Student: The binder covers a surface made mostly of strands, with a few adjoining loops, on an allene oxide cyclase barrel-like domain-containing protein from the Terrabacteria group.

The target is: MPSAVENPERQRSGQSTVVVVDYDRRVVSPADDSGISLVSTVLTEEFTGSLAGNGVADHVRVVRRDGTDTFTGIERFDGALDGRPGSFVLTAQGYTTARGVVHGRWEVVPGSATGELVGLRGHGVFTFIPECEDAGNAAANDVAERGAAADTLTYWYEAVD

The starting design, a helical minibinder of 75 residues, is: MKDYKKMTERELYKEFATQAVDEVIEYISKVAAKAGMTFIEFAENVELTDEHEQKIIDLMKKNHKKFKEVKAARN

A model of the two together, with the target as the first chain:
Amino acid sequence: MPSAVENPERQRSGQSTVVVVDYDRRVVSPADDSGISLVSTVLTEEFTGSLAGNGVADHVRVVRRDGTDTFTGIERFDGALDGRPGSFVLTAQGYTTARGVVHGRWEVVPGSATGELVGLRGHGVFTFIPECEDAGNAAANDVAERGAAADTLTYWYEAVD
Amino acid sequence: MKDYKKMTERELYKEFATQAVDEVIEYISKVAAKAGMTFIEFAENVELTDEHEQKIIDLMKKNHKKFKEVKAARN
């Protein structure tokens, strides 16, 4: 038996609610004749549920004329996972639909976990649901309360030998 | 415990945002069950239809409206 290797039967599942508490949007490159702009968004988030704590994320987005986008990003989480305290880093990618719903996937960066989370591996998906009727970007920057996400995760711990 | 009078505005907002997400999870879980999946299996493997997306937006808007009504009633 590989005693230091994650046993698939030890995978755990969780769910979290994520609320955006601060949001900063910066146009990296305004739209040209293609209608595509490049946008950076920095998010400060509060997690409740399986993940309980705070996150800071930076997403870079390719935004089309119709407001849809694709993005990639990074996030550091600090708090607890199912009661075990620590921090970790994740990478994410996803897209925003024409209705303004954001769909993303993320993965723990191997080796990034601290505290009682050392060895953490995992991945998840999130669905961020906006509530701003006009979806104005300036209004979104002024109101940290303009949406929330359902976030799922599947995780396990690797031996760190 | 739903004692809104004792909550800060940020706590109140988070309460209704959490309720919205719970309702979204409940809705999607029912959709997933019809396909023989758990919520997590469905969320990881199935793209939502336009109808599903509109429903989850409506659930969020409903709960945000409640938040605004409760906030206004406290003032």
């Amino acid at each position: 038996m590989p005693s230091a290797v994650e046993n698939p039967e030890r995978q755990r599942s969780g769910q979290s609610t994520v609320v955006v508490v601060d949001y900063d949007r910066r146009v990296v490159s305004p739209a040209d004749d293609s209608g595509i702009s490049l946008v950076s968004t920095v998010l400060t988030e509060e997690f409740t549920g399986s993940l309980a704590g705070n996150g800071v994320a930076d997403h870079v987005r390719v935004v089309r004329r119709d407001g849809t986008d694709t993005f990639t990003g990074i996030e550091r989480f600090d708090g607890a996972l199912d009661g075990r305290p620590g921090s970790f880093v994740l990478t994410a990618q996803g897209y925003t639909t024409a209705r303004g719903v954001v769909h993303g996937r993320w993965e723990v960066v191997p080796g990034s976990a601290t505290g009682e989370l050392v060895g953490l591996r995992g991945h998840g998906v999130f669905t961020f649901i906006p509530e701003c009727e006009d979806a104005g970007n300036a209004a979104a920057n002024d109101v940290a309360e303009r949406g929330a996400a359902a976030d799922t995760l599947t995780y396990w711990y690797e031996a760190v030998d | 415990m739903k004692d809104y009078k004792k909550m800060t505005e940020r706590e109140l907002y988070k309460e209704f945002a959490t309720q919205a997400v719970d309702e979204v999870i409940e809705y999607i879980s029912k959709v997933a069950a019809k396909a023989g999946m758990t919520f997590i299996e469905f969320a990881e493997n199935v793209e939502l239809t336009d109808e599903h997306e509109q429903k989850i937006i409506d659930l969020m808007k409903k709960n945000h409206k409640k938040f605004k009504e409760v906030k206004a009633a406290r003032n």

Tutor: Nothing here is measured in a lab; the structures and outcomes are all computed predictions. Each trial is compared with the baseline, the best design so far.

Student: The first trial makes E53->P and I56->W in the binder's third helix. E53 hydrogen-bonds to target T97 and H103, and I56 rests on target I129. What happens?

Tutor: It ranks far worse, with no reliable binding arrangement. Proline cannot make those bonds and may disrupt the helix, though the bulky tryptophan could also contribute.

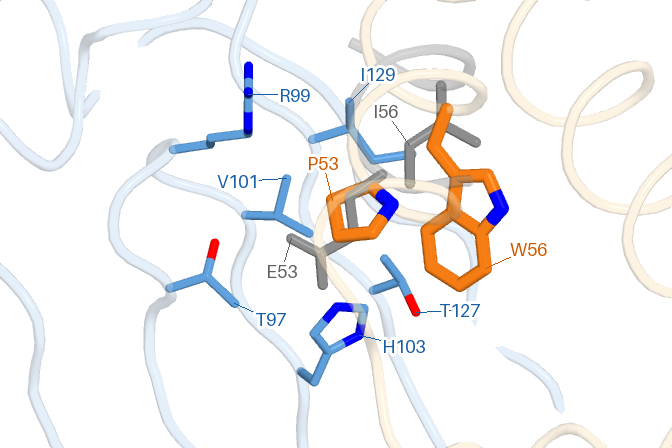
E53->P and I56->W near target T97, H103 and I129, with old side chains gray, new ones orange and target residues blue. Dashes in these pictures mark polar contacts in a single prediction; the text goes by what most predictions agree on, which may be fewer bonds.

Student: What about V21->Q? This first-helix valine lies against target T17, A148, A149 and A150.

Tutor: Predicted binding is much weaker. Glutamine hydrogen-bonds to the backbone of target A150 but loses T17 and A148. This small, largely nonpolar patch probably suits a hydrocarbon better than an amide.

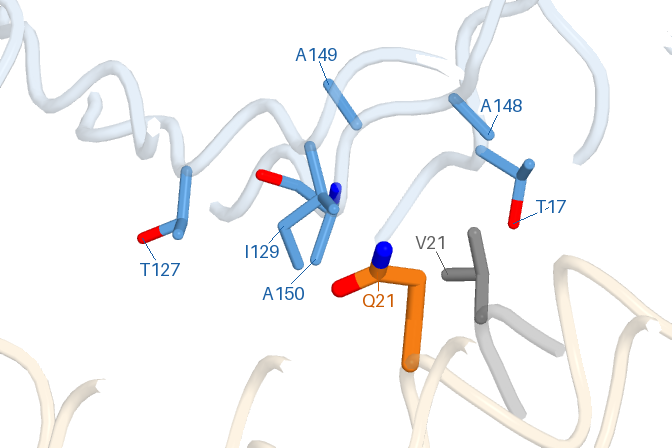
V21->Q beside target T17, A148, A149 and A150.

Student: And I56->M alone, where isoleucine touches target I129?

Tutor: That ranks better and becomes the baseline. Methionine keeps I129 and adds target T127, plausibly because its flexible, unbranched chain reaches further across the strand.

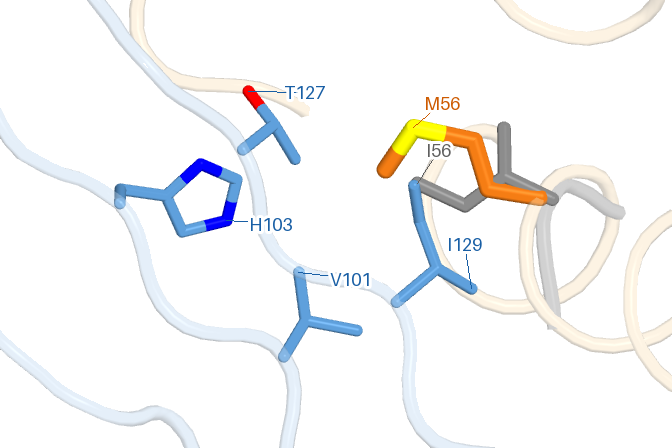
I56->M beside target T127 and I129.

Student: Next come R10->A, K14->R, A17->G and A43->D. K14 forms a salt bridge with target E46, A43 touches target V125, and R10 and A17 only graze the surface.

Tutor: The design ranks far worse and has no dependable placement. Glycine may loosen the first helix, and aspartate puts a charge by a nonpolar contact, but neither effect is isolated.

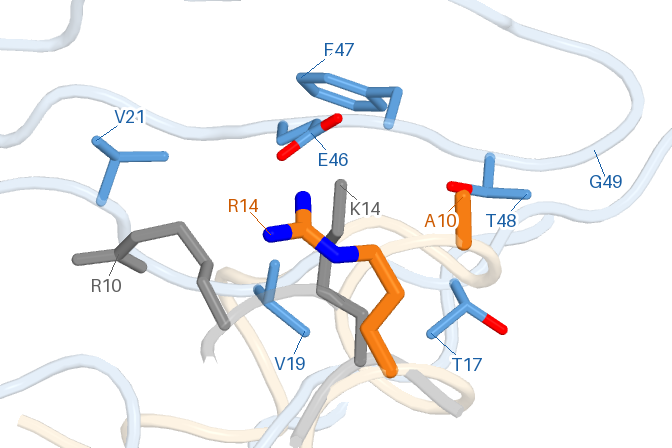
K14->R and R10->A, laid onto the earlier design's pose, near target V19, V21 and E46.

Student: How about I25->V, V31->A, D50->E and I57->V? I25 touches target Q15 and A150, V31 has no lasting contact, D50 brushes target R99, and I57 meets target R99, V101 and C132.

Tutor: Predicted binding is stronger, so all four are carried forward. E50 forms a salt bridge with R99, while both valines touch less than before. Glutamate's extra reach may explain the gain, but the changes share the credit.

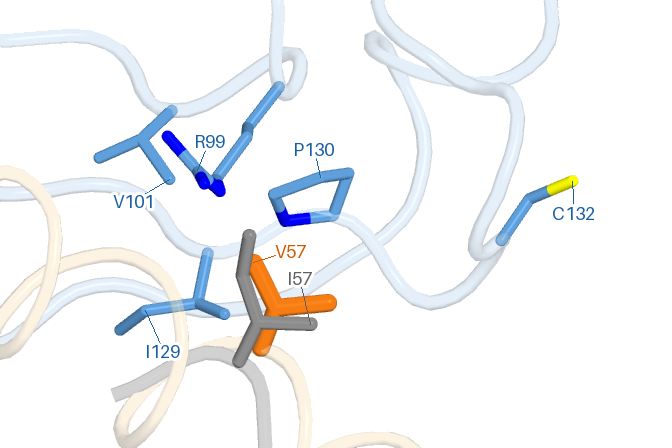
I57->V near target R99, V101 and C132.

Student: What does A35->E do, at a first-helix position with no regular target contact?

Tutor: The ranking is essentially unchanged, and the baseline stays. Glutamate finds no partner either, presumably because it lies away from the interface.

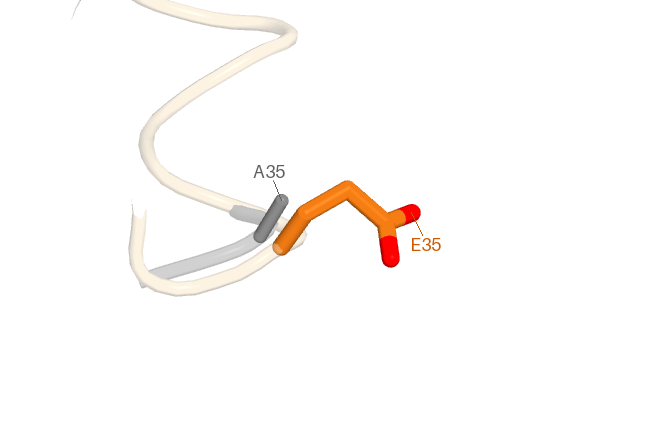
A35->E, with no target residue close enough to be drawn.

Student: Now E44->H, in the second helix. E44 touches target V125 and has a backbone hydrogen bond with target R105.

Tutor: It ranks worse. Histidine keeps both interactions, although binder F39 loses target Q15. The contacts offer no clear explanation; losing a negative charge near R105 is one possibility.

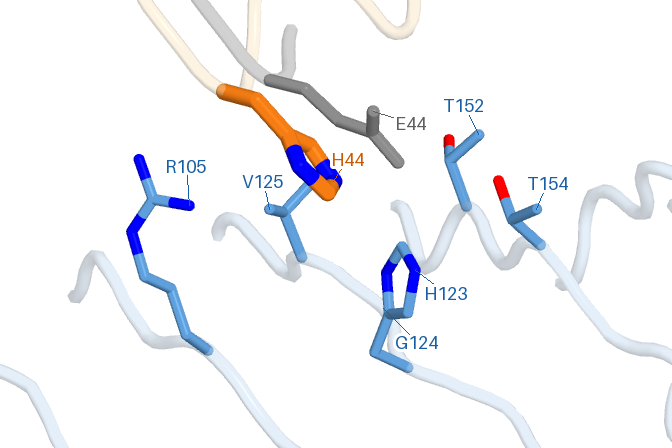
E44->H near target R105 and V125.

Student: And F39->Y, whose ring sits against target Q15 and T152?

Tutor: Predicted binding is about the same, so phenylalanine stays. Tyrosine holds T152 but not Q15, and its hydroxyl gains no hydrogen bond. Either ring seems acceptable.

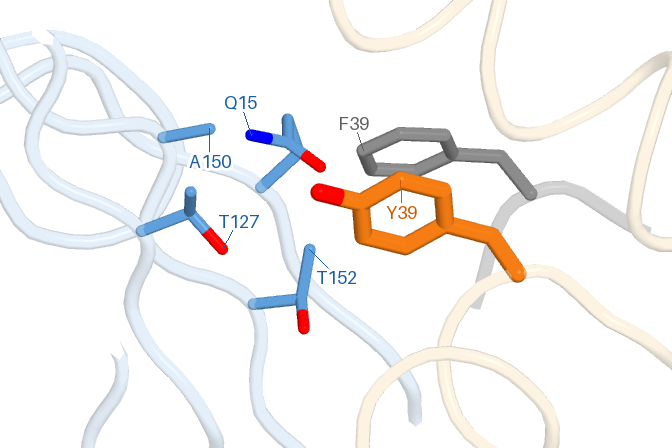
F39->Y beside target Q15 and T152.

Student: Consider Y13->G, E50->R, Q54->L and M56->Y. Y13 lies on target V19 and hydrogen-bonds to target E131 and the G147 backbone. E50 and Q54 bond to target R99, and M56 touches target T127.

Tutor: This ranks worse, and the binder shifts. Glycine loses the tyrosine's contacts, and the salt bridge and hydrogen bond to R99 disappear. Y56 touches T127 and I129, which apparently cannot offset those losses.

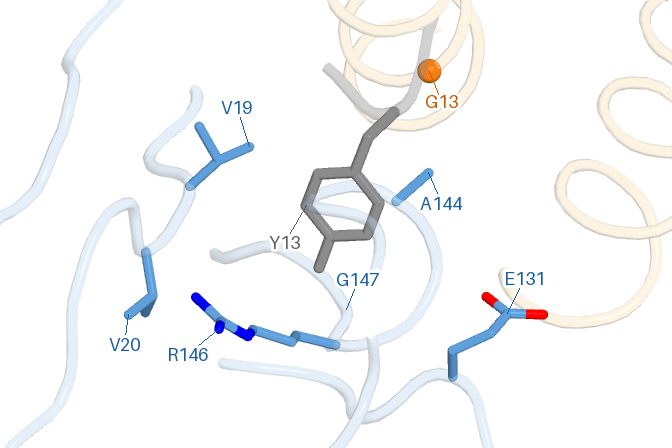
Y13->G near target V19, E131 and G147.

Student: What of F39->V, E50->R, E53->D and K61->I? F39 touches target Q15 and T152, and E53 bonds to target T97 and H103. E50 and K61 form salt bridges with target R99 and E133, respectively.

Tutor: Predicted binding is far weaker. D53 keeps the hydrogen bonds, but V39 and R50 lose steady contact, and I61 merely rests on E133. Losing the ring and the charge pairs together probably accounts for it.

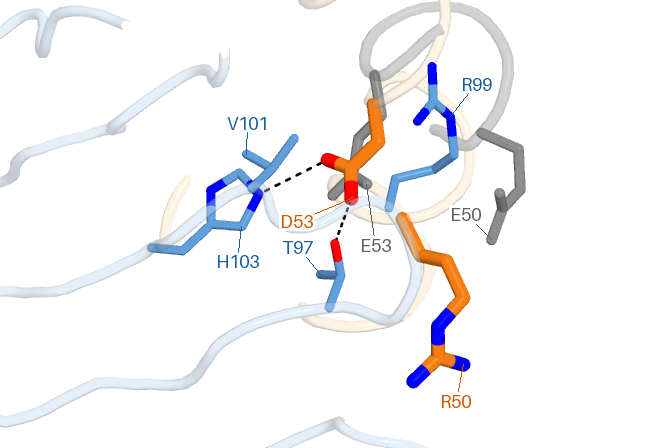
E53->D and E50->R near target T97, R99 and H103.

Student: Then A43->V with E53->N? A43 skims target V125 and T152, while E53 has its bonds to target T97 and H103.

Tutor: The pair ranks worse. V43 settles on V125, and N53 retains H103 but loses T97. The shorter, neutral amide may suit this polar site less well, though valine could also be responsible.

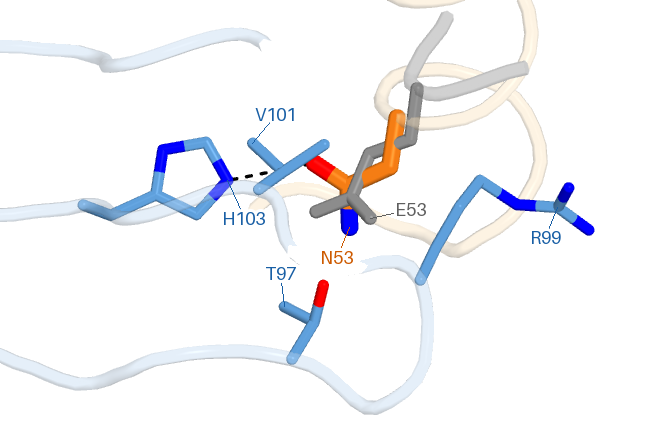
E53->N beside target T97, V101 and H103.

Student: How do K14->D and M60->I fare? K14 pairs with target E46, and M60 spans target I129, E131 and A148.

Tutor: They rank much worse. D14 puts a negative charge next to E46, and I60 loses A148. Repulsion in place of a salt bridge is a likely cause, though it is not tested alone.

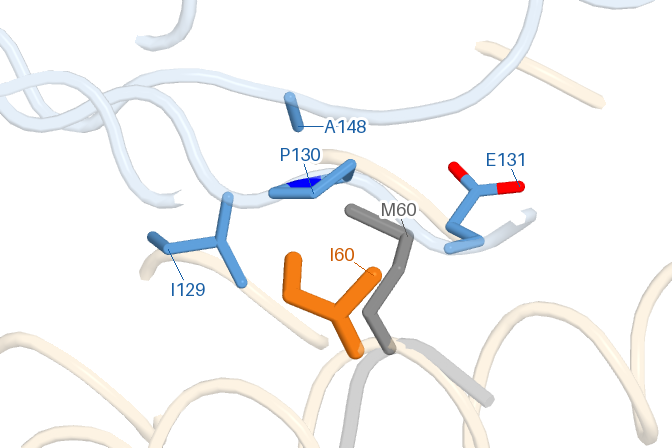
M60->I near target I129, E131 and A148.

Student: Next are Y13->D, A17->L, D22->E and E53->R. Y13 bonds to target E131 and G147, and E53 to target T97 and H103. A17 touches target V19, and binder D22 grazes target T17.

Tutor: Predicted binding is much weaker, with no trustworthy pose. Aspartate would face the acidic E131, and arginine reverses the charge at binder position 53. Those look costly, but the result cannot judge any single change.

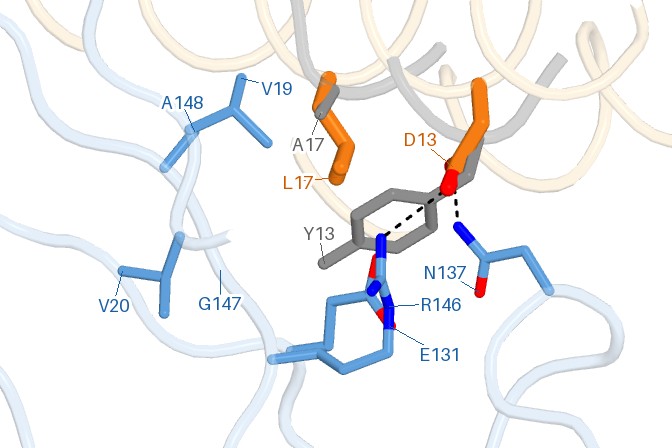
Y13->D and A17->L near target V19, E131 and G147.

Student: What about E44->V, E50->K, M60->F and K61->R? E44 meets target R105 and V125, and M60 covers target I129, E131 and A148. E50 and K61 pair with target R99 and E133.

Tutor: The combination ranks worse, and the binder moves. V44 touches R105 without the hydrogen bond, F60 loses E131, and both salt bridges vanish. Lysine is probably a poor neighbor for the positive R99, among several possible causes.

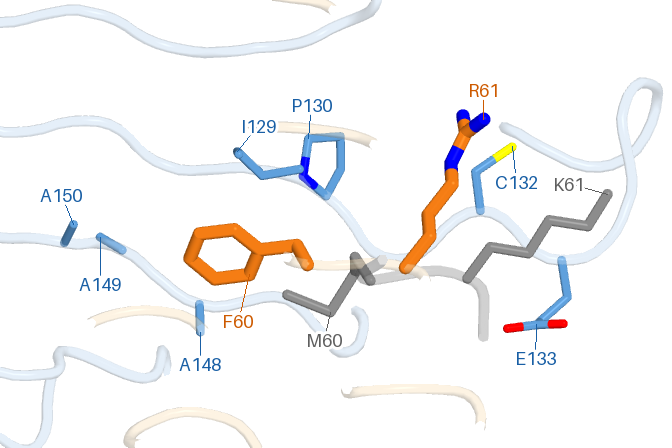
M60->F and K61->R near target I129, C132, E133 and A148.

Student: And A17->L with V21->I? A17 touches target V19, and binder V21 sits on target T17, A148, A149 and A150.

Tutor: Predicted binding is stronger, and both join the baseline. L17 reaches target E131 and G147 as well as V19, while I21 keeps the valine's contacts. The larger nonpolar side chains probably fill the interface better. Leucine's earlier poor showing may therefore reflect the changes that accompanied it.

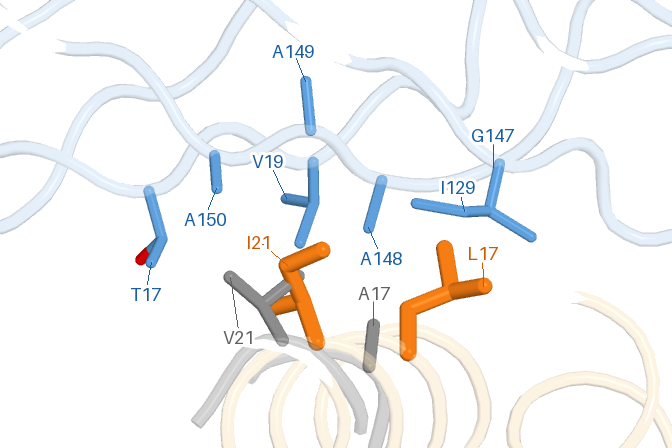
V21->I and A17->L near target T17, V19, G147 and A148.

Student: Now L17->A, F39->Y, M60->Y and K61->E. L17 touches target V19, E131 and G147, and M60 touches target I129, E131 and G147. F39 meets target Q15, and K61 brushes target E133.

Tutor: It ranks worse. A17 keeps only V19, and E61 has no stable contact. Y39 adds target T152 and Y60 adds target P130 and A148, so touching more is not enough. Losing leucine's packing may contribute.

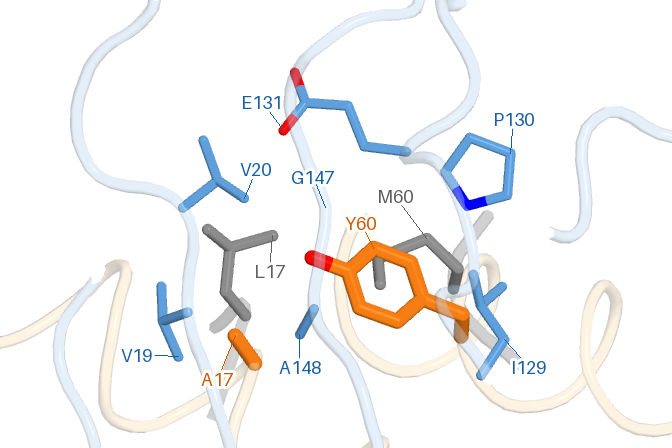
M60->Y and L17->A near target V19, I129, E131 and G147.

Student: What if L17->A and M60->Y, from those same contacts, come with R10->E and M56->I? R10 forms a salt bridge with target D22, and M56 lies on target T127 and I129.

Tutor: Predicted binding is weaker. E10 pairs with target R146 instead, I56 trades T127 for target V101, and A17 and Y60 both lose G147. Undoing the helpful methionine at binder position 56 plausibly adds to the cost of shrinking L17.

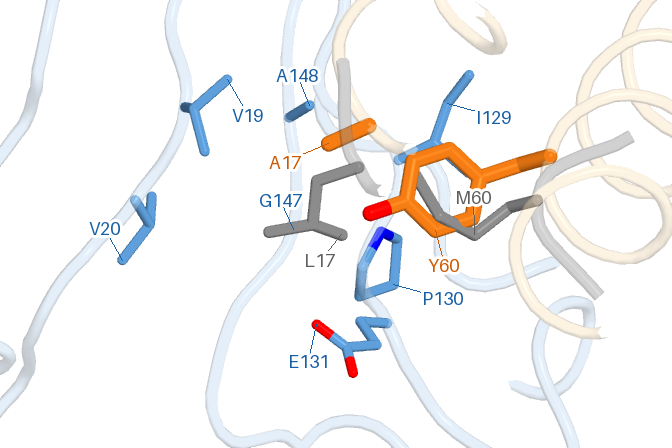
M60->Y and L17->A beside target V19, I129, E131 and G147.

Student: Which design comes out best overall?

Tutor: The one carrying A17->L, V21->I, I25->V, V31->A, D50->E, I56->M and I57->V. It ranks far better than the start, and its interface is predicted with confidence.

Its sequence is: MKDYKKMTERELYKEFLTQAIDEVVEYISKAAAKAGMTFIEFAENVELTEEHEQKMVDLMKKNHKKFKEVKAARN

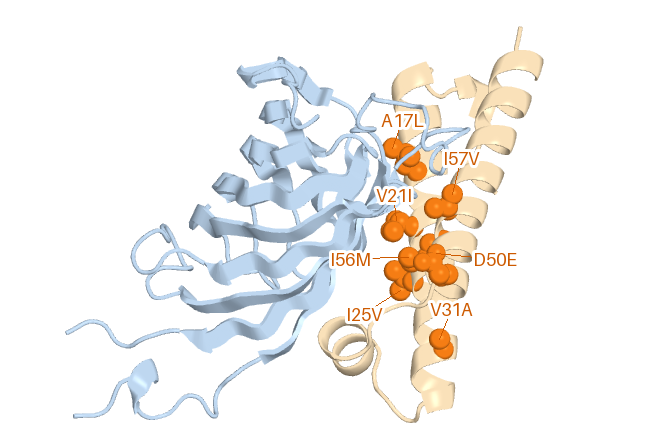
The whole final complex, with the target pale blue, the binder pale orange and side chains that differ from the start as orange spheres.

Student: So what does this target want from a binder?

Tutor: The predictions favor nonpolar packing on the strands, bordered by matched polar partners. Binder L17 covers target V19 and G147, and I21 covers target T17 and A148 through A150. Flexible methionines at binder positions 56 and 60 lie across target I129, and either phenylalanine or tyrosine serves at position 39.

Around these, binder Y13 and H64 hydrogen-bond to target E131, K14 pairs with target E46, E50 and Q54 engage target R99, and E53 bonds to target T97 and H103. Glutamate is also preferred to histidine at binder position 44.

The clearest thing to avoid is a polar amide at binder position 21. With less certainty, since these changes come in groups, the predictions disfavor losing the ring at position 13, proline in the third helix, acid facing target E46 and positive charge facing target R99.